A patch made largely of aromatic and aliphatic side chains, spread over helices, strands and loops, poses a problem of fit. A binder has to cover an uneven nonpolar surface without burying polar groups, its own or the target's, that have no partner. The patch here belongs to a nuclear transport factor 2 family protein from Nocardiaceae, possibly a single domain of it, and the binder was a 126-residue nanobody.

Target sequence: MTTPRELADRYVERVNAGDLEGIVALFAVDAELLNPFGHFVGSDQVRGFYEKTILTVVPRVTAAGWVEQDNRIAFELEARVDGYQAVQYAMDHLTMSADREHIGRMALYYRQLSQ

Starting nanobody: EVQLVESGGGLVQPGGSLRLSCAASGRTISDYVMAWFRQAPGQEREFVAGINGDGSYTLYADSVRGRFTNSRDNSKNTLYLQMNSLRAEDTAVYYCAADKIFYAGYGQLYMDDGYWGQGTLVTVSS

The predicted pose of the binder on its target:
């Protein structure tokens, strides 16, 4: 039985490692990923999201502000990308799948700072 | 099939303003994510601004944030880019794009498969 925090820690680690298959393996087969520009359902669409966003820019991500309850955890992310001037900010809300071993739902909320 | 036609490009002095339009036809685009990209001579096409289906969220490239405003009017099936405080480095062909899903992250938008306009030229020169 994996905790939401342990799953989130693995997620952040694998994002920083650029480990596409390792990231996808954290998601349930029928998992959902949501952000303001898309709703990705199932392993193929989740893989596509991370392939386009992670392997193209290879971000350096740090996480903080953890709020965990039951089968869910929310956390703040800061991402730094080589060649990009601004730090990118997000809040992620991770819900475990029913088997409590995988990510069942990941919701991404982006914040842009004025410059 | 969706067809996208950009307009509003032209020659403008540094510090000036232009408003680009992208008219969509063939389908109602209210559930499409839409974006502007640009390509200067000898450069790769780069993301400028993106907007979700109902217009409630916009994402801007760092280079244009605070100067450009992306908006849409779904009743007219049209996307707009208001460009203020224009600089020489804004000179490019500007392209409109639409897709059901964009891959957004880390200040960038990526398309997998979607519709592109043919572009409108913006020249910023004294």
């Amino acid at each position: 039985m994996t905790t939401p925090r342990e799953l989130a820690d693995r997620y952040v680690e694998r994002v920083n490692a650029g480990d596409l298959e390792g990231i996808v393996a954290l998601f349930a087969v029928d998992a959902e990923l949501l952000n303001p520009f898309g709703h990705f359902v199932g392993s193929d669409q989740v893989r596509g999201f991370y392939e386009k966003t992670i392997l193209t820019v290879v971000p350096r991500v740090t996480a903080a502000g953890w709020v965990e309850q039951d089968n869910r955890i929310a956390f703040e992310l800061e991402a730094r990308v080589d060649g990009y001037q601004a730090v990118q900010y997000a809040m992620d809300h991770l819900t475990m799948s029913a088997d409590r071993e995988h990510i069942g739902r990941m919701a991404l909320y982006y914040r842009q700072l004025s410059q | 099939e969706v067809q996208l036609v950009e307009s509003g490009g032209g020659l403008v002095q540094p510090g000036g303003s232009l408003r680009l339009s992208c008219a969509a036809s063939g389908r109602t685009i209210s559930d499409y994510v839409m974006a502007w990209f640009r390509q200067a001579p000898g450069q790769e096409r780069e993301f400028v601004a993106g907007i979700n289906g109902d217009g409630s969220y916009t994402l801007y490239a760092d280079s244009v944030r605070g100067r450009f405003t992306n908006s849409r009017d779904n009743s007219k099936n049209t996307l707009y880019l208001q460009m203020n405080s224009l600089r020489a480095e804004d000179t490019a062909v500007y392209y409109c794009a639409a897709d059901k899903i964009f891959y957004a992250g880390y200040g960038q938008l990526y398309m997998d498969d979607g519709y592109w306009g043919q572009g409108t030229l913006v020249t910023v020169s004294s």

All structures and binding outcomes below are computer predictions, and none was measured. Numbering runs sequentially along each chain and follows no antibody scheme.

In the starting model, the nanobody's V33, N52, Y57, L59, A104 and L109 surrounded target F37, whose backbone hydrogen-bonded to that of binder F102. From CDR3, Y103 and Y110 lay against the target helix bearing K52, D112 formed a salt bridge to that lysine, and Y106 reached a nonpolar patch around target P59 and A79. Each variant was built on the best design so far and compared with it.

L59M+Y103F+Y106D, in CDR2 and CDR3, greatly reduced predicted binding. No reliable pose emerged. L59 had rested on target F37, Y103 on F40, G48, F49 and K52, and Y106 on T53, I54, V57, P59, A79 and V81. A carboxylate in that last, mostly nonpolar setting was a plausible liability, though it was not tested alone.

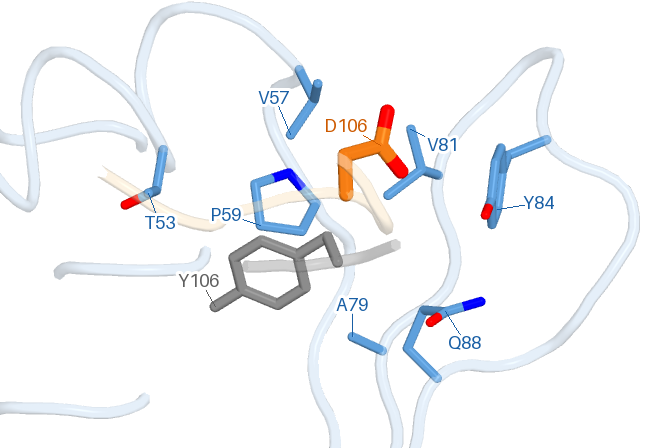
Y106D laid onto the earlier pose near target V57, P59, A79 and V81, with the old side chain gray, the new one orange and target residues blue. The close-ups each come from a single predicted structure, whose polar contacts are dashed; the description keeps to bonds found in a majority of the models.

With G50V+N52I in CDR2 plus I101M in CDR3, predicted binding fell. G50 had grazed target F37, N52 had packed against it, and I101 had met F40. The variant could not be placed with confidence, so crowding of F37 by the branched side chains remained a guess.

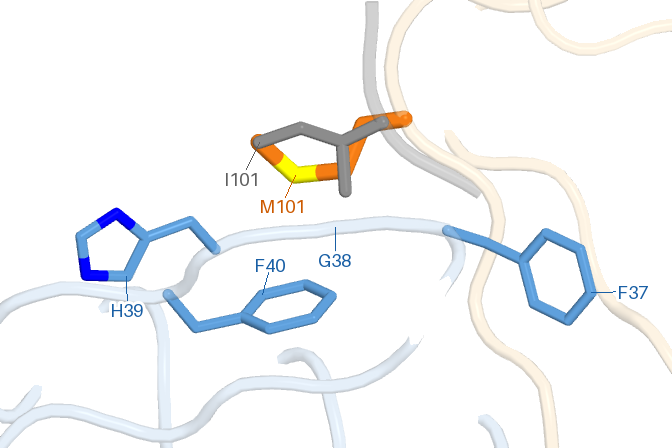
I101M beside target F37, G38, H39 and F40.

Y103H, in CDR3, reduced predicted binding. The tyrosine had spanned target F40, G48, F49 and K52, whereas the histidine variant had no dependable pose. A smaller, more polar ring probably covered that surface less well.

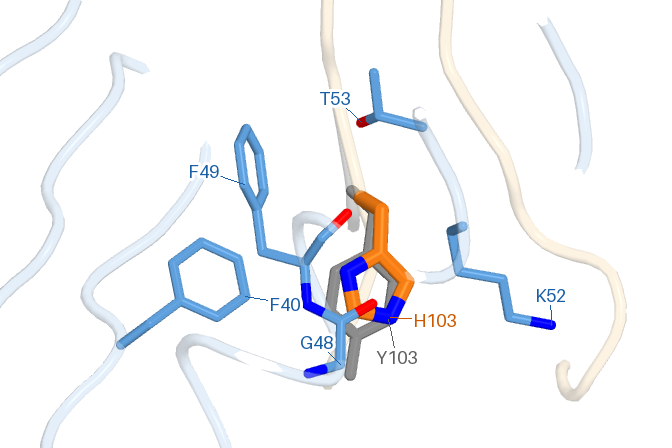
Y103H with target F40, G48, F49 and K52.

V33S, in CDR1, improved predicted binding and became the best design so far. Valine had packed on target F37, which serine only brushed. Binder F102 now lay against that ring, and Y106 exchanged target V81 for V61. Removing the branched side chain may have let CDR3 settle differently.

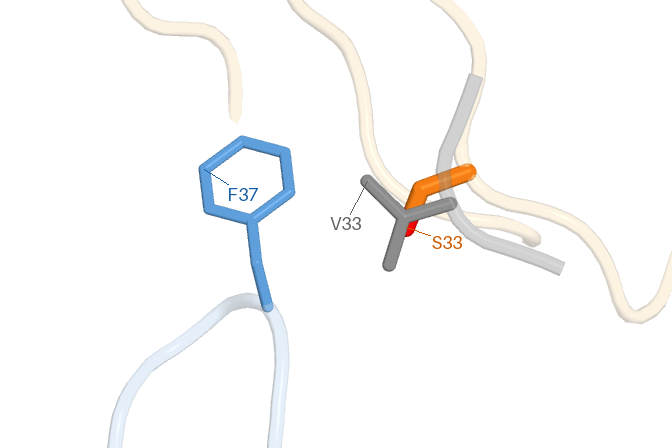
V33S next to target F37.

Predicted binding was reduced by L59F+Y110S, in CDR2 and CDR3. The nanobody adopted a different pose, in which F59 touched target P36 as well as F37. S110 made no stable contact, where the tyrosine had covered target K52, T53 and T56. Either that loss or the bulkier residue at 59 could have been responsible.

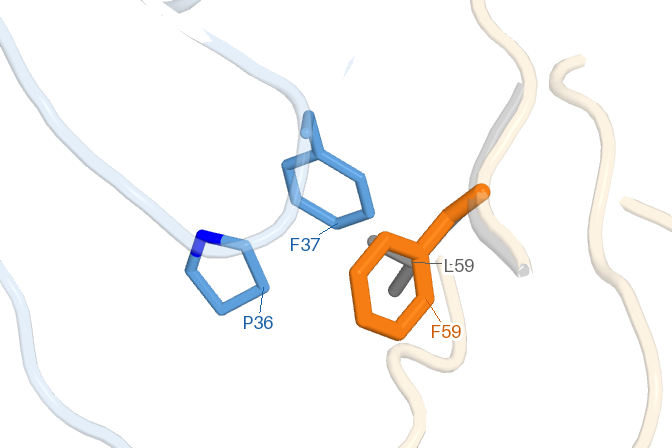
L59F with target P36 and F37, the old binder laid onto the new pose.

F102Y+Y106F, which moved a hydroxyl between CDR3 rings, lowered predicted binding. The pose shifted. Y102 gave up the backbone hydrogen bond and packing with target F37 and occupied the F40, G48, F49 and K52 surface, while binder I101 and Y103 lost F40. F106 left target I54, P59 and V61, kept A79, and reached V57, R80, V81 and Q88. Even these conservative substitutions seemed enough to rearrange the loop.

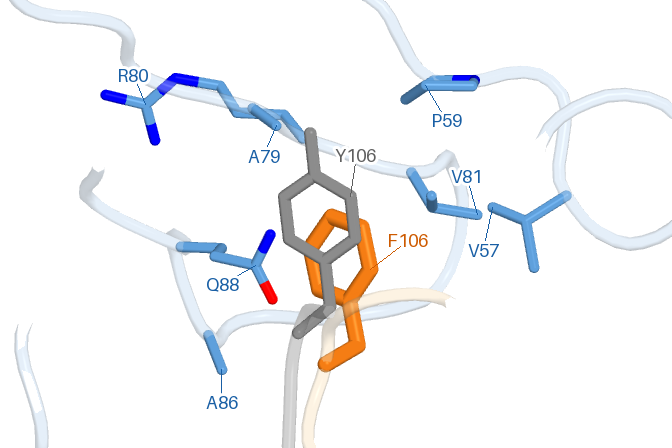
Y106F near target V57, P59, A79, V81 and Q88, the old binder laid onto the new pose.

For F102I+A104I, both in CDR3, predicted binding dropped sharply. No trustworthy pose was found. Both original residues had packed on target F37, with backbone hydrogen bonds from F102 to F37 and from A104 to target N35 and Y110. Isoleucine, branched close to the main chain, may have fitted poorly where the backbones came so near.

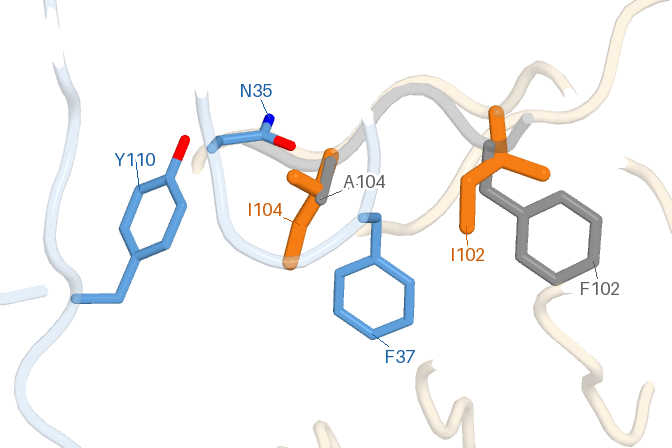
A104I and F102I with target N35, F37 and Y110.

I101E, in CDR3, left predicted binding essentially unchanged and was not kept. Isoleucine had packed on target F40, and glutamate lay against G38 instead. The position apparently tolerated a charge and did not need a nonpolar contact with F40.

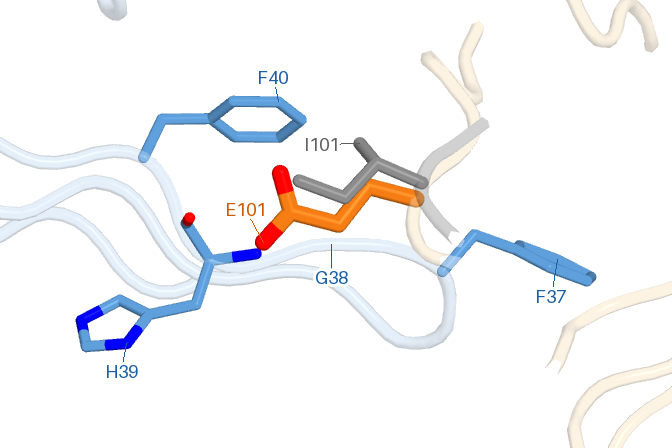
I101E alongside target F37, G38, H39 and F40.

S33D, in CDR1, made no real difference to predicted binding. Aspartate packed on target F37 more fully than serine had, but binder F102 lost its backbone hydrogen bond to that residue. The effects may have cancelled, and serine stayed.

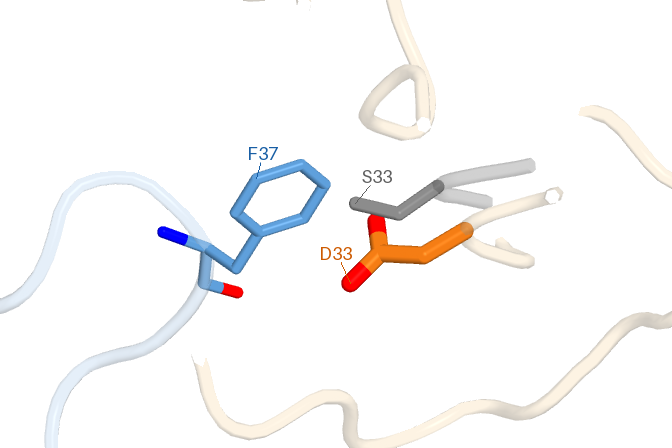
S33D beside target F37.

Y103A, in CDR3, reduced predicted binding. In place of a ring lying across target F40, G48, F49 and K52, a methyl group just reached K52 and T53. Binder Y106 also slipped from target V61 back to V81. As with histidine, the result suggested that this surface needed broad coverage.

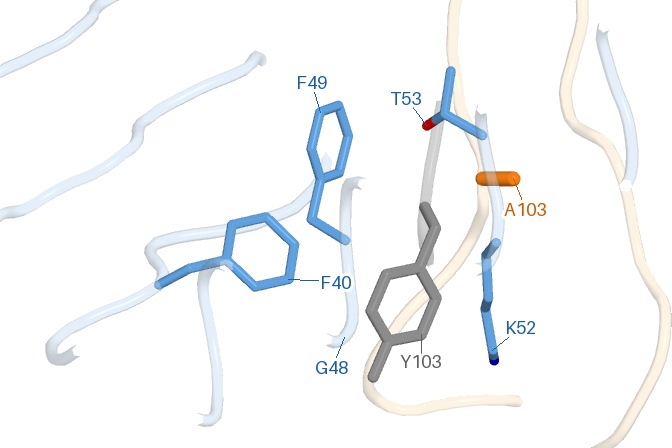
Y103A with target F40, G48, F49, K52 and T53.

S33N+Y103D+Y106T, in CDR1 and CDR3, brought a large reduction in predicted binding. The model yielded no convincing pose. S33 had only skimmed target F37, so the likelier cause was replacing both tyrosines, Y103 against the helix and Y106 against target I54, P59, V61 and A79, with short polar side chains.

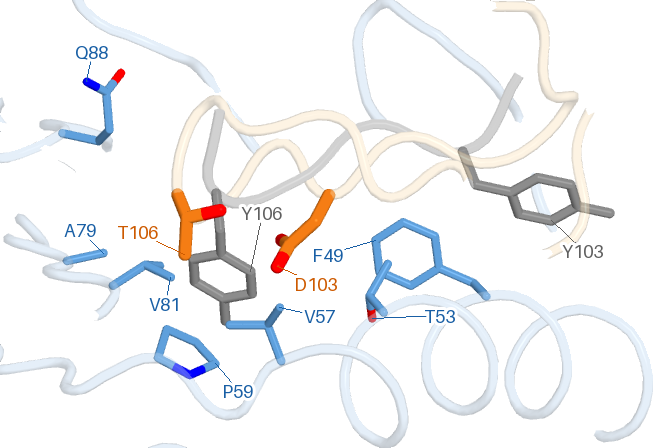
Y106T and Y103D near target F49, T53, V57, P59 and A79.

I101N+G107Y, both in CDR3, improved predicted binding, and the pair was carried forward. N101 kept target F40, added G38 and hydrogen-bonded to the backbone of H39. Where glycine had scarcely reached target Q88, Y107 packed on V81, Y84, A86 and Q88 and hydrogen-bonded to the backbones of A79 and A86. Binder Y57, T58 and Y60 picked up contacts with target Q112 or Q115, while the F102 ring left F37 and Y106 left I54. Both new residues combined packing with polar bonding to the target's main chain, and their contributions could not be separated.

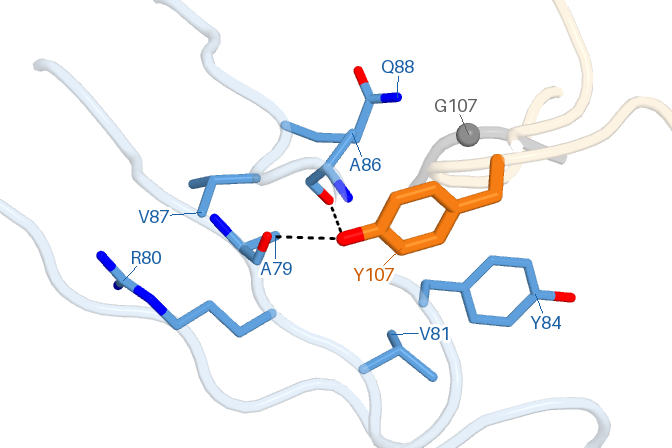
G107Y with target A79, V81, Y84, A86 and Q88.

Y57E+L59M in CDR2 plus D112S in CDR3 greatly improved predicted binding and gave a new best design so far. Y57 had touched target P36, F37, Y110 and Q112, of which E57 kept only P36. M59 retained F37 and extended to target Y110. Binder D112 had already lost steady contact with the target, and S112 made none. Binder N52 gained a hydrogen bond to the P36 backbone and Y106 regained V61, while T58 and D62 lost hydrogen bonds to target Q112 and Q85. Flexible methionine may have used room vacated by the tyrosine, but the contacts did not account for so large a gain. L59M had also appeared in the first variant, so its companions there had probably caused that loss.

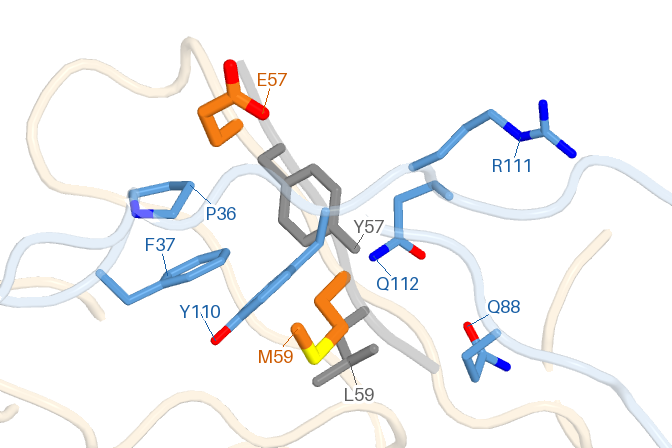
Y57E and L59M near target P36, F37, Y110 and Q112.

F102A, in CDR3, cut predicted binding steeply. The backbone hydrogen bond to target F37 survived, and binder Y103 and Y106 even added target T53 and I54, respectively. The contacts therefore did not explain the outcome. The ring may have been supporting the shape of CDR3 itself.

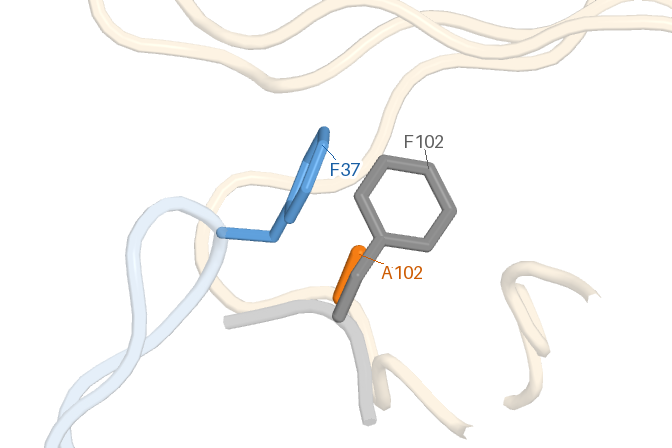
F102A next to target F37.

Predicted binding was greatly reduced with Y103L, in CDR3. Leucine still met target F40, F49 and K52, missing only G48. Taken with histidine and alanine, this suggested that nonpolar character alone was insufficient, and that a long, flat ring was needed to lie over the helix where glycine left room.

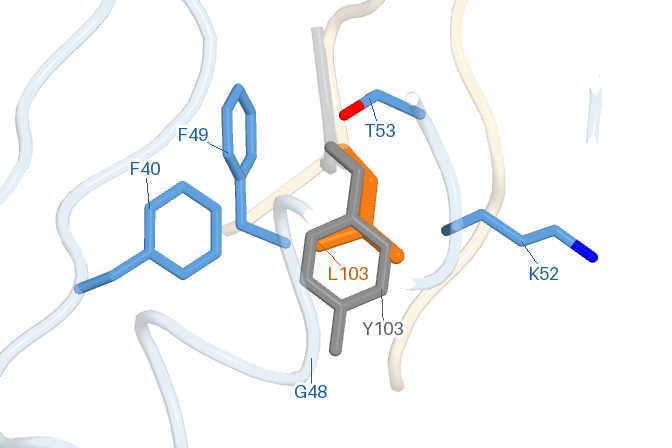
Y103L with target F40, G48, F49 and K52.

M59L+N101P+A104N, in CDR2 and CDR3, reduced predicted binding by a wide margin. Its pose was too uncertain to read. M59 had covered target F37 and Y110, N101 had bonded to the H39 backbone, and A104 had been tucked against target N35, F37 and Y110. Proline could not offer asparagine's side-chain hydrogen bond, and a larger polar residue may not have fitted at 104, but no single cause was isolated.

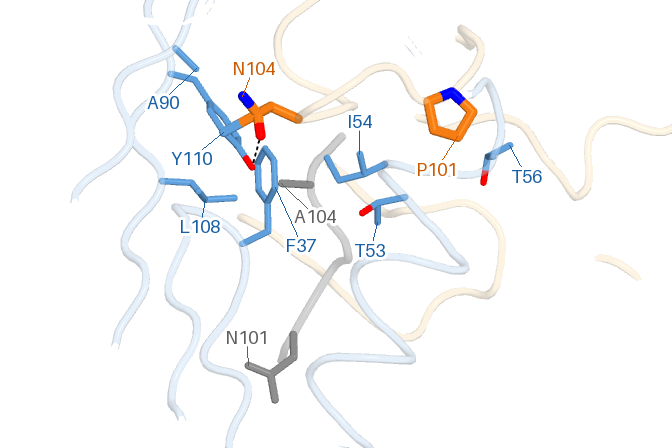
A104N and N101P with target F37, T53, I54, A90 and Y110.

Y107R+L109I+Y110R, all in CDR3, led to a severe drop in predicted binding. No credible pose remained. Y107 had packed around target V81 and Y84, L109 on F37, and binder Y110 on K52, T53 and T56. The arginines probably sacrificed aromatic packing, and the one at 110 may also have been repelled by target K52.

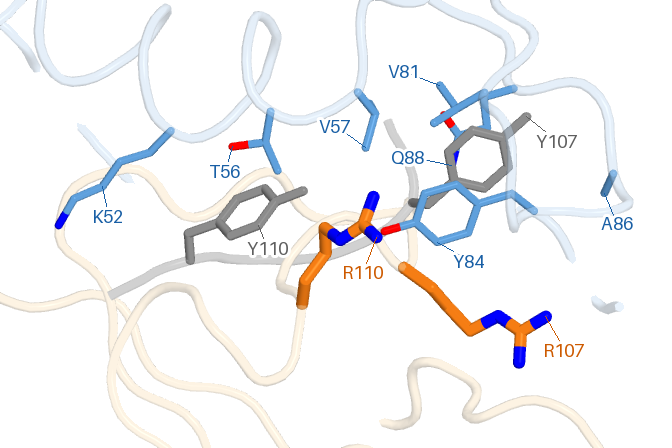
Y107R and Y110R near target K52, T56, V81, Y84 and Q88.

The best design overall carried V33S+Y57E+L59M+I101N+G107Y+D112S. Its predicted binding was far better than that of the starting nanobody, and its interface was modelled with confidence.

Final nanobody: EVQLVESGGGLVQPGGSLRLSCAASGRTISDYSMAWFRQAPGQEREFVAGINGDGSETMYADSVRGRFTNSRDNSKNTLYLQMNSLRAEDTAVYYCAADKNFYAGYYQLYMSDGYWGQGTLVTVSS

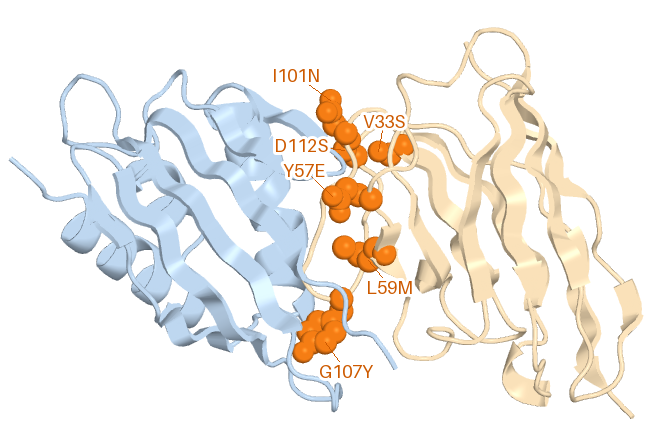
The whole final complex, with the target pale blue, the binder pale orange and the side chains that differ from the start as orange spheres.

For this target, the predictions favored an aromatic CDR3 anchored by backbone hydrogen bonds. The clearest requirements were tyrosine at binder position 103, over target F40, G48, F49 and K52, and phenylalanine at 102, whose backbone paired with target F37. Evidence from combined substitutions also supported binder Y106 against target P59, V61 and A79, Y107 against V81 and Y84, and Y110 against K52, T53 and T56, along with a small residue at 104 and asparagine at 101 to reach the H39 backbone.

Around target F37, the models preferred serine or aspartate to valine at binder position 33, and the best design enclosed the ring with N52, M59, A104 and L109, with E57 alongside on target P36. The starting salt bridge to target K52 appeared dispensable. The changes to avoid, by these predictions, were shrinking the side chains at 102 or 103 and, less certainly, enlarging 104 or replacing the CDR3 tyrosines with short polar or charged residues.